The target is the flagellar basal body rod protein FlgB from an unclassified Candidatus Epulonipiscium: MFYNLDVTAKALDANMLKYEKLTNNIANIDTVGYKRQDVAFENLLQGEIDRNGGSTKNLNINAIEPTVFTDMPFASMRYDENNIDIDKENAELSKAKLRYDVLITRANAQITRYQTIFQTIN

The starting design is an 87-residue minibinder: SELMEITEEVIKILEEEVKKSGGKKVYIDLLKDAENVKREVESGGKSEKENALDILETLLNLDEAVKDKKVKRRIEALIQRVVKMLQ

Co-folded model of the target and the binder:
Amino acid sequence: MFYNLDVTAKALDANMLKYEKLTNNIANIDTVGYKRQDVAFENLLQGEIDRNGGSTKNLNINAIEPTVFTDMPFASMRYDENNIDIDKENAELSKAKLRYDVLITRANAQITRYQTIFQTIN
Amino acid sequence: SELMEITEEVIKILEEEVKKSGGKKVYIDLLKDAENVKREVESGGKSEKENALDILETLLNLDEAVKDKKVKRRIEALIQRVVKMLQ
């Protein structure tokens, strides 16, 4: 496990926001002029870990907020000025589902470890 | 082993990205993570499932950092291989 529970919870929140934006992008595949939205989080998290000496211990997780942005707002492969590539959106959605699974498994493992420690101490 | 082959390919990609970027911190840190997974696979200190989840997370983070479409396709192929192992 690379993250403590607080960091994992924040990453789960960011991932769910990204999932929402990807779903909205797909829902707007036929919307004239639509520009896709995305979420930046993992690069921000990595930068904060670097400032914290490469550790998640005592990391100021509240300084790391997922950022919604409009991706490539002036680029379009489409006649209708919509910049959605459905195959790319589906690939990103699949990766967001995988990240959710990794993060939830990590969170559950952390919870189980804390439960075992408390039981052993008492 | 399949997991060792995947891990070694991840390390290769990360070494290439470190070199191309002139030592960008995100790639150096991910390379350290991948090398840790390799050591765990060699030592048998973690289960295969645990190691697969660790390398999957490294792959997902690498995918977020990389912009080059050719490199992204290599990463995505490795993701699919790890996912198949976890099924």

The site is largely helical. Target Leu98 and Val102 form a hydrophobic patch flanked by basic Lys95, Arg99 and Arg106, and the binder lays its third and fourth helices across this surface. Its third helix also reaches target Lys18, while its second meets target Gln46 and Asp50.

All structures here are computed models, and all effects on binding are predicted from them rather than measured. Each variant is made from, and compared with, the best design so far, called the reference. Changes carry forward only when a variant becomes the new reference.

## Lys25Glu and Glu57Asp

In the starting design, binder Lys25 rests against target Asp50, while binder Glu57 touches target Val102 and forms a salt bridge with Arg106. With Lys25Glu and Glu57Asp installed, the design is predicted to be an inferior binder. No reliable bound arrangement emerges. Repulsion from target Asp50 and a shorter reach toward Arg106 are both plausible causes, but their effects cannot be separated.

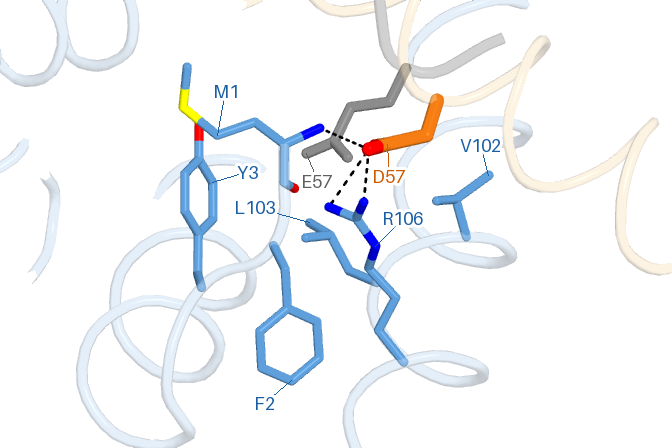
Glu57Asp is shown near target Val102 and Arg106, with the old side chain gray, the new one orange and target residues blue. Throughout, dashed lines are the polar contacts of just the one model drawn; the text goes by what most predictions agree on, which may be fewer bonds.

## Glu64Trp

Glu64, on the binder's third helix, forms a salt bridge with target Lys18. Adding Glu64Trp is expected to make binding weaker. The model cannot place this variant with confidence. In this sequence, the aromatic ring apparently does not make up for the lost charge pair.

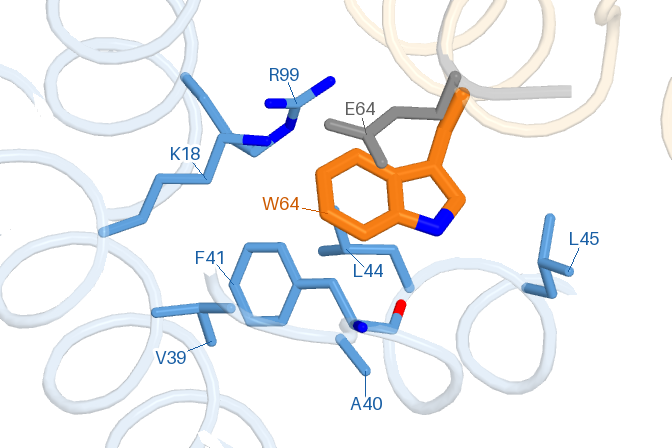
Glu64Trp is shown with target Lys18, Val39, Phe41 and Arg99.

## Lys25Phe and Glu76Asp

These changes replace the lysine beside target Asp50 and shorten the fourth-helix glutamate that pairs with target Lys95. With both included, the binder is predicted to underperform the reference. Phe25 lies against target Ile49 and Gly54, Asp76 keeps the salt bridge, and binder Val26 gains contact with target Gln46. Some close approaches between like charges also disappear, so the contacts do not explain the decline.

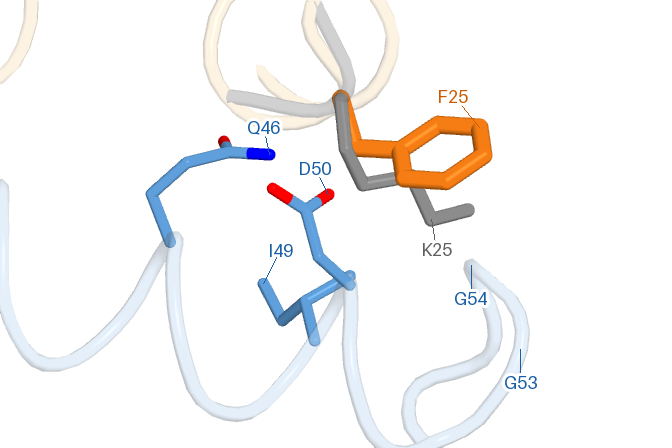
Lys25Phe is shown near target Ile49, Asp50 and Gly54, with the old binder laid onto the new pose.

## Val26Leu

Val26, on the binder's second helix, has no consistent contact with the target. With Val26Leu installed, the design is predicted to be a roughly equivalent binder. The longer side chain reaches target Gln46, but a hydrocarbon touching this polar residue probably adds little. Valine stays.

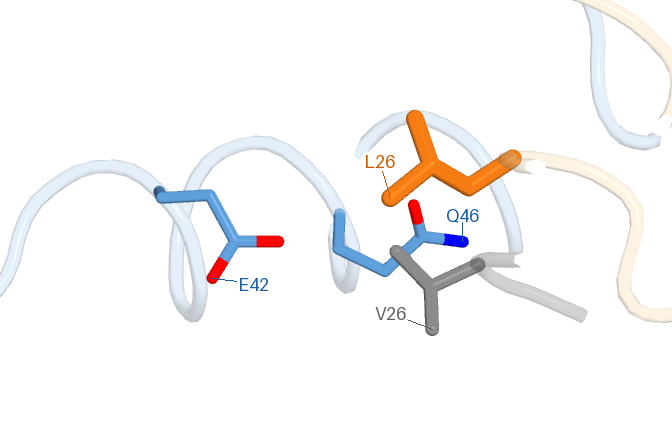
Val26Leu appears beside target Glu42 and Gln46.

## Glu76Trp

Here tryptophan replaces the binder carboxylate that pairs with target Lys95. Adding Glu76Trp is expected to make binding much weaker. The model yields no dependable complex. A bulky, neutral ring cannot form the salt bridge, which suggests that charge pairing matters at this position.

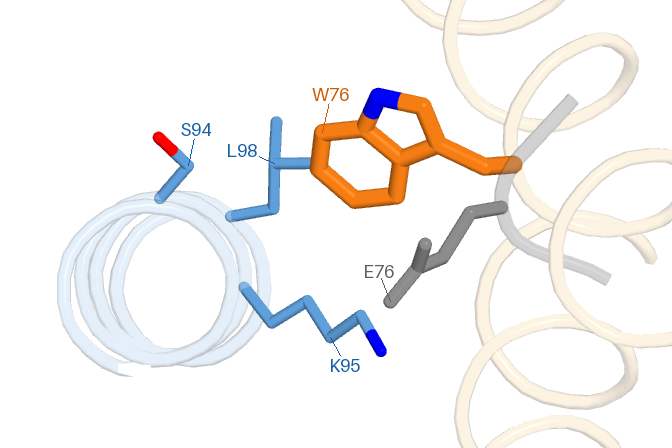
Glu76Trp is shown with target Ser94, Lys95 and Leu98.

## Leu56Phe and Glu57His

Binder Leu56 and Glu57 both lie against target Val102, and the glutamate also pairs with target Arg106. With Leu56Phe and Glu57His included, the binder is predicted to fall far short of the reference. Its placement becomes uncertain. Histidine gives up the negative charge and phenylalanine may crowd the hydrophobic patch, so either could be responsible.

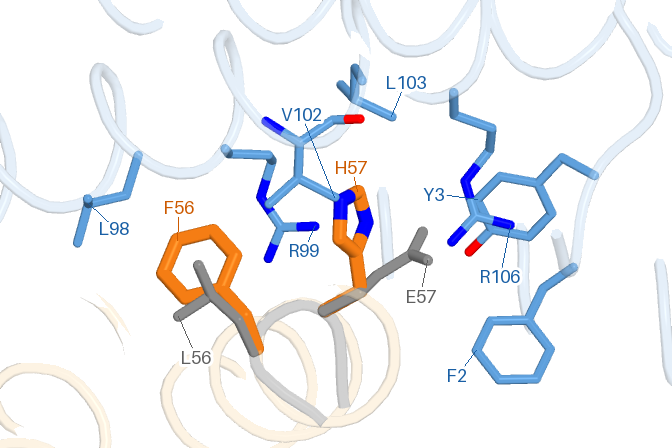
Leu56Phe and Glu57His are shown near target Val102 and Arg106, with the variant laid onto the earlier design's pose.

## Leu56Val and Ile79Leu

Binder Leu56 contacts target Val102, while binder Ile79 only grazes target Lys95 and Leu98. With Leu56Val and Ile79Leu installed, predicted binding is about the same. Val56 still reaches target Val102, and Leu79 settles against target Lys95 and Leu98, although binder Lys25 leaves target Asp50. The patch seems to tolerate these modest aliphatic exchanges, but neither is kept.

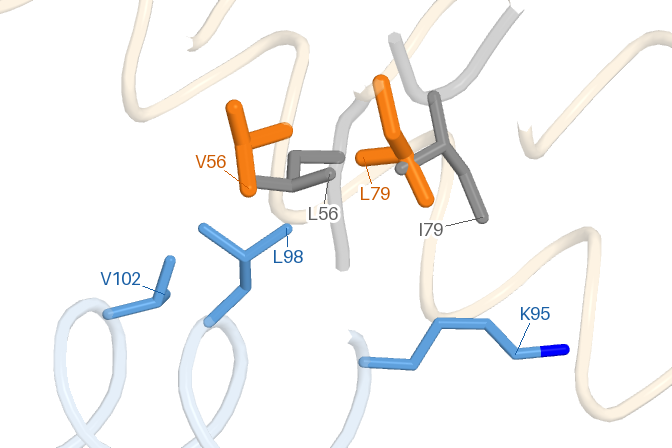
Leu56Val and Ile79Leu appear with target Lys95, Leu98 and Val102.

## Lys25Met and Leu60Ile

Binder Lys25 touches target Asp50. Binder Leu60 nestles among target Lys95, Leu98 and Arg99, with a backbone hydrogen bond to the arginine. Adding Lys25Met and Leu60Ile is expected to weaken binding greatly. No convincing binding mode remains. Isoleucine branches closer to the backbone than leucine and may fit this central position poorly, though the methionine could also contribute.

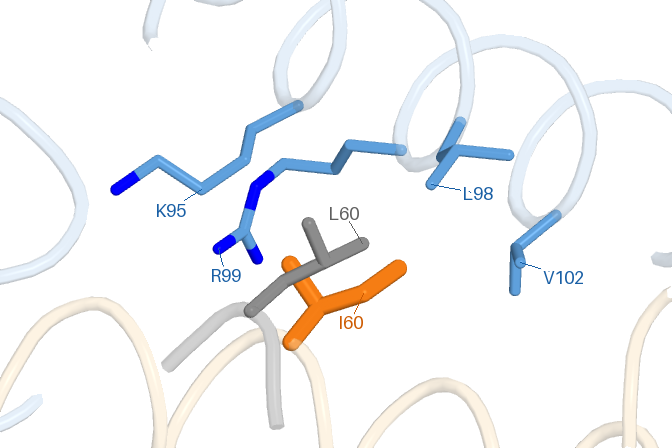
Leu60Ile is shown among target Lys95, Leu98, Arg99 and Val102.

## Glu76Arg

This change reverses the binder's charge in the salt bridge to target Lys95. As long as Glu76Arg is included, the binder is predicted to trail the reference by a wide margin. Its position on the target is unresolved. Attraction has probably become repulsion, in a region where binder Lys72 already sits close to the same target lysine.

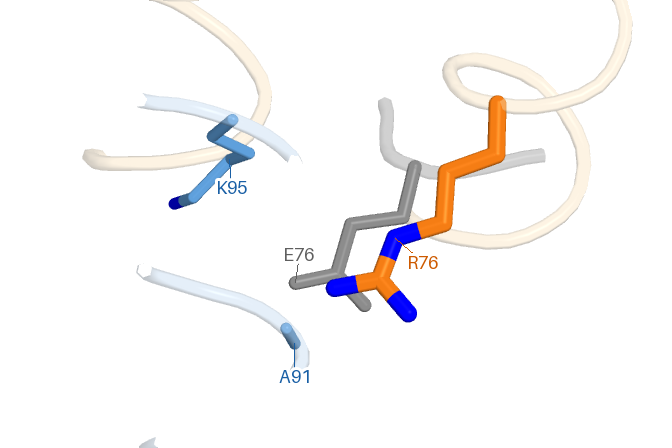
Glu76Arg appears beside target Ala91 and Lys95.

## Leu56Trp and Glu57Trp

Tryptophans replace both of these binder contacts to target Val102, including the partner of target Arg106. With Leu56Trp and Glu57Trp installed, the design is predicted to be a far inferior binder. The model offers no trustworthy interface. As in the earlier aromatic pair, excess bulk, the missing salt bridge or both may be responsible.

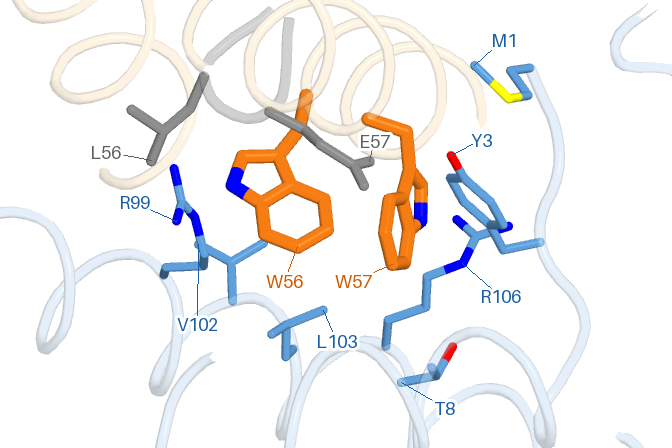
Leu56Trp and Glu57Trp are shown with target Arg99, Val102 and Arg106.

## Asp29Asn and Asn61Glu

Binder Asp29 hydrogen-bonds to target Gln46 and lies near the like charge of target Asp50. Binder Asn61 hydrogen-bonds to target Arg99. Adding Asp29Asn and Asn61Glu is expected to make binding much weaker. Removing a repulsion and offering an acid to an arginine both look reasonable, and without a reliable structure the loss remains unexplained.

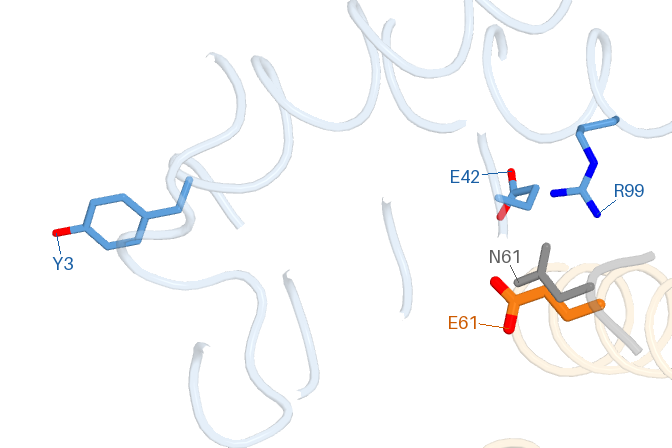
Asn61Glu is shown near target Tyr3, Glu42 and Arg99.

## Leu60Asn

A small polar amide replaces the binder leucine seated among target Lys95, Leu98 and Arg99. With Leu60Asn included, the binder is predicted to underperform the reference severely. The model settles on no clear arrangement. Lysine and arginine have long hydrocarbon stems, so this surface is more hydrophobic than its charges suggest, and asparagine probably covers it poorly.

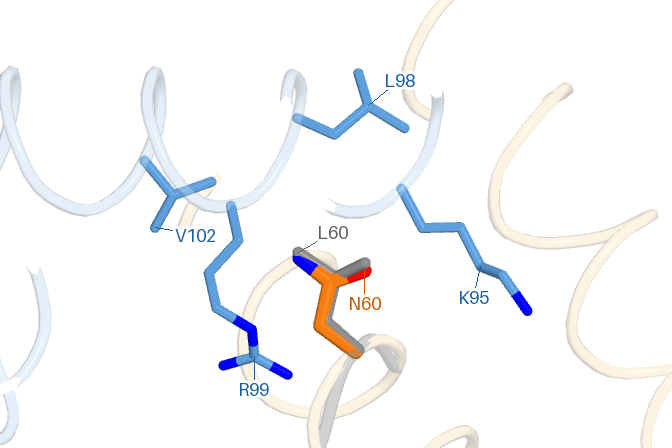
Leu60Asn is shown with target Lys95, Leu98, Arg99 and Val102, with the variant laid onto the earlier design's pose.

## Lys25Arg

The binder lysine resting on target Asp50 becomes another long, basic residue. With Lys25Arg installed, the design is predicted to be a comparable binder. Arginine keeps the same contact, and its similar charge and reach probably explain the similar result. The starting design remains the reference.

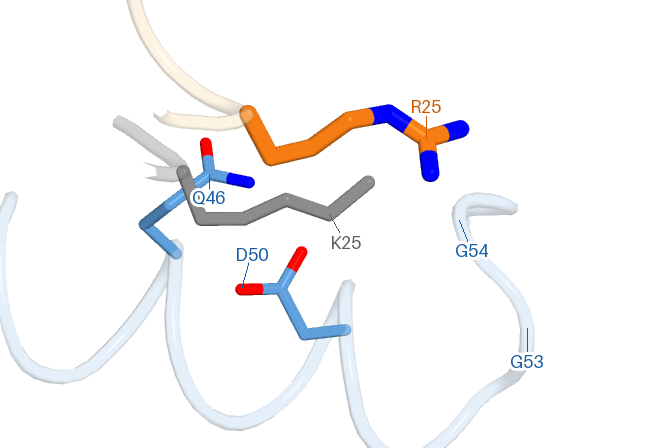
Lys25Arg appears near target Gln46 and Asp50.

## Asp29Arg and Glu64Trp

Binder Asp29 hydrogen-bonds to target Gln46 close to the acidic Asp50, and binder Glu64 pairs with target Lys18. Adding Asp29Arg and Glu64Trp is expected to make binding tighter, and this variant becomes the reference.

Arg29 forms a salt bridge with target Glu42, hydrogen-bonds to Tyr3 and Gln46, and lies along Ile49. Trp64 sits among target Ala14, Asn15, Lys18, Val39, Phe41 and Arg99, with a hydrogen bond to the Val39 backbone. Binder Lys25 and Leu56 also gain contacts with target Gln46 and Leu98, respectively.

Because Glu64Trp alone lowers predicted binding, the arginine may secure an arrangement in which the ring can use this pocket. Asp29Arg is not tested alone, so the gain belongs to the pair.

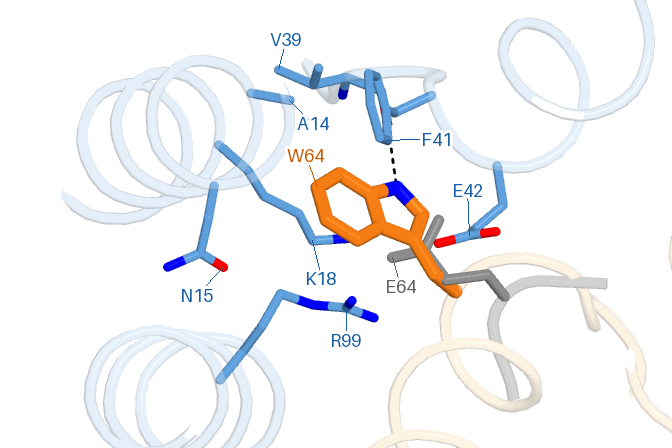
Glu64Trp is shown among target Ala14, Asn15, Lys18, Val39, Phe41 and Arg99.

## Lys67Val

Lys67 lies in a binder loop and only brushes target Phe69. As long as Lys67Val is included, the binder is predicted to outbind the reference by a wide margin, and the variant takes its place.

Val67 itself makes no persistent target contact. Elsewhere, binder Asp33 gains a hydrogen bond to the backbone of target Met1, and binder Asp33 and Val37 meet target Phe2. Binder Lys25, Glu57 and Trp64 lose packing against target Asp50, Arg106 and Val39, respectively. The benefit is probably indirect, perhaps through a loop conformation that adjusts how the helices sit.

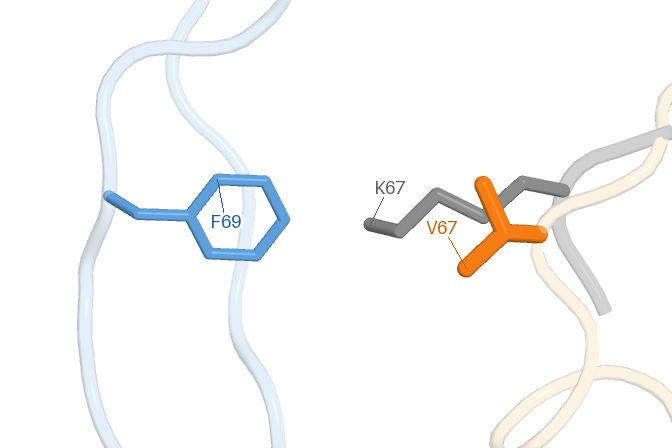
Lys67Val appears with target Phe69.

## Asp33Phe

In the new reference, binder Asp33 touches target Met1 and Phe2 and hydrogen-bonds to the Met1 backbone. With Asp33Phe installed, the design is predicted to be a much poorer binder. The ring contacts target Met1, Phe2 and Tyr3 but cannot make the hydrogen bond. Binder Arg29 loses target Met1, and binder Ala65 loses target Glu42 and Asn43. Aromatic contact seems a poor substitute for the polar link.

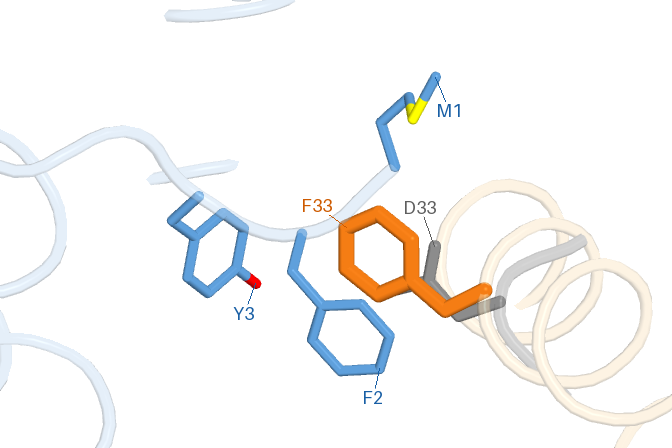
Asp33Phe is shown beside target Met1, Phe2 and Tyr3.

## Asp33Leu

Leucine, similarly branched but nonpolar, replaces the same aspartate at target Met1 and Phe2. Adding Asp33Leu is expected to make binding far weaker. Leu33 finds no lasting contact. Binder Arg29 separates from target Met1, and binder Val37 and Asp54 from target Phe2, although binder Glu57 regains packing against target Arg106. Both replacements suggest that the carboxylate helps position the target's N-terminus.

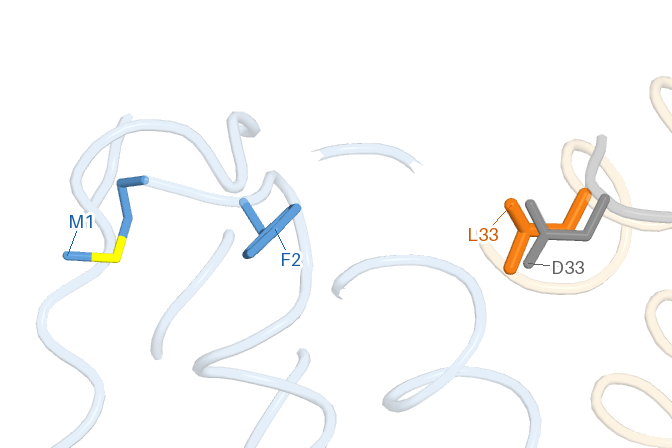
Asp33Leu is shown beside target Met1 and Phe2.

## Trp64Glu

Binder Trp64 occupies the pocket of target Ala14, Asn15, Lys18, Phe41 and Arg99 and hydrogen-bonds to the Val39 backbone. With Trp64Glu restoring the original residue, the binder is predicted to fall far behind the reference. Glu64 forms salt bridges with target Lys18 and Arg99 and touches Glu42, but binder Arg29 loses target Glu42 and Ile49. The new charge pairs apparently cannot replace a filled pocket, and binder positions 29 and 64 again seem coupled.

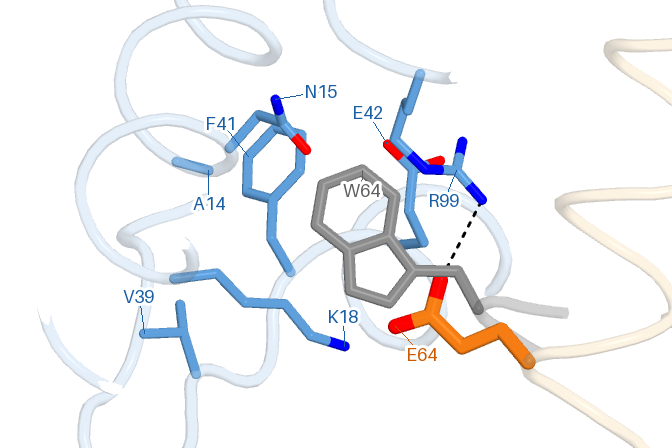
Trp64Glu is shown with target Lys18, Val39, Phe41, Glu42 and Arg99.

## Trp64Tyr

A smaller aromatic residue replaces the tryptophan that fills the pocket and bonds to target Val39. With Trp64Tyr installed, the design is predicted to be a far inferior binder. Tyr64 rests only against target Glu42 and Arg99. Binder Arg29 loses its salt bridge to target Glu42 and pairs with Asp50, while binder Asp33 loses its hydrogen bond to target Met1. The pocket probably needs the indole's particular shape and NH group.

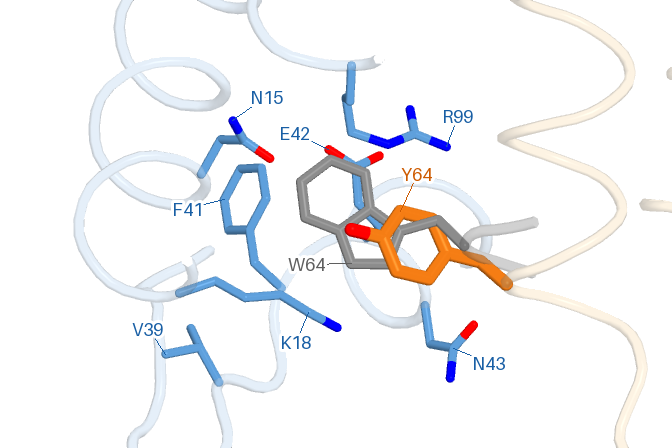
Trp64Tyr is shown with target Asn15, Lys18, Val39, Phe41, Glu42 and Arg99.

## What FlgB wants from a binder

The best design overall carries Asp29Arg, Glu64Trp and Lys67Val: SELMEITEEVIKILEEEVKKSGGKKVYIRLLKDAENVKREVESGGKSEKENALDILETLLNLDWAVVDKKVKRRIEALIQRVVKMLQ

Its interface is modelled with confidence, and its predicted binding is far better than that of the starting design.

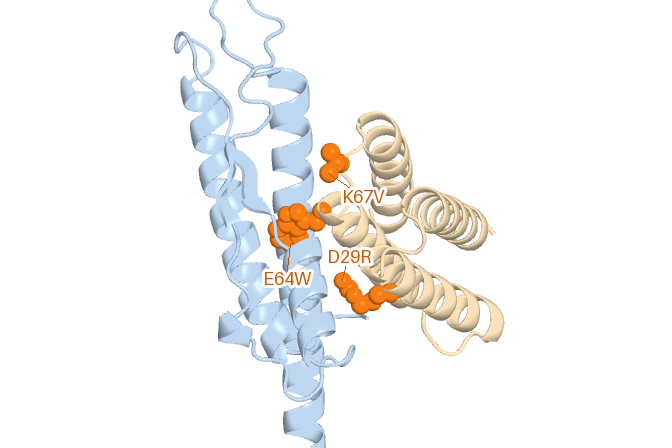
The whole final complex shows the target in pale blue and the binder in pale orange, with side chains that differ from the start as orange spheres.

The predictions favor an aliphatic center bordered by acids. Binder Leu60, supported by Leu56, Ile79 and Val83, covers the surface around target Leu98 and Val102, while binder Glu57 and Glu76 pair with target Arg106 and Lys95. Conservative changes at binder positions 25 and 26, or at 56 and 79 together, make little predicted difference.

Beyond this center, the predictions favor binder Arg29 and Trp64 in combination, the first reaching target Glu42 and Gln46 and the second filling the pocket beside target Phe41. They also favor a small hydrogen-bonding acid at binder position 33, facing the target's N-terminus, and valine over lysine at loop position 67, even though it makes no steady contact.

They disfavor asparagine at binder position 60, a bulky neutral or positive residue at 76, paired aromatics at 56 and 57, hydrophobic replacements for Asp33, and glutamate or tyrosine in place of the seated Trp64. Each change is best judged alongside the others, since the same tryptophan is predicted to hinder binding in one sequence and sustain it in another.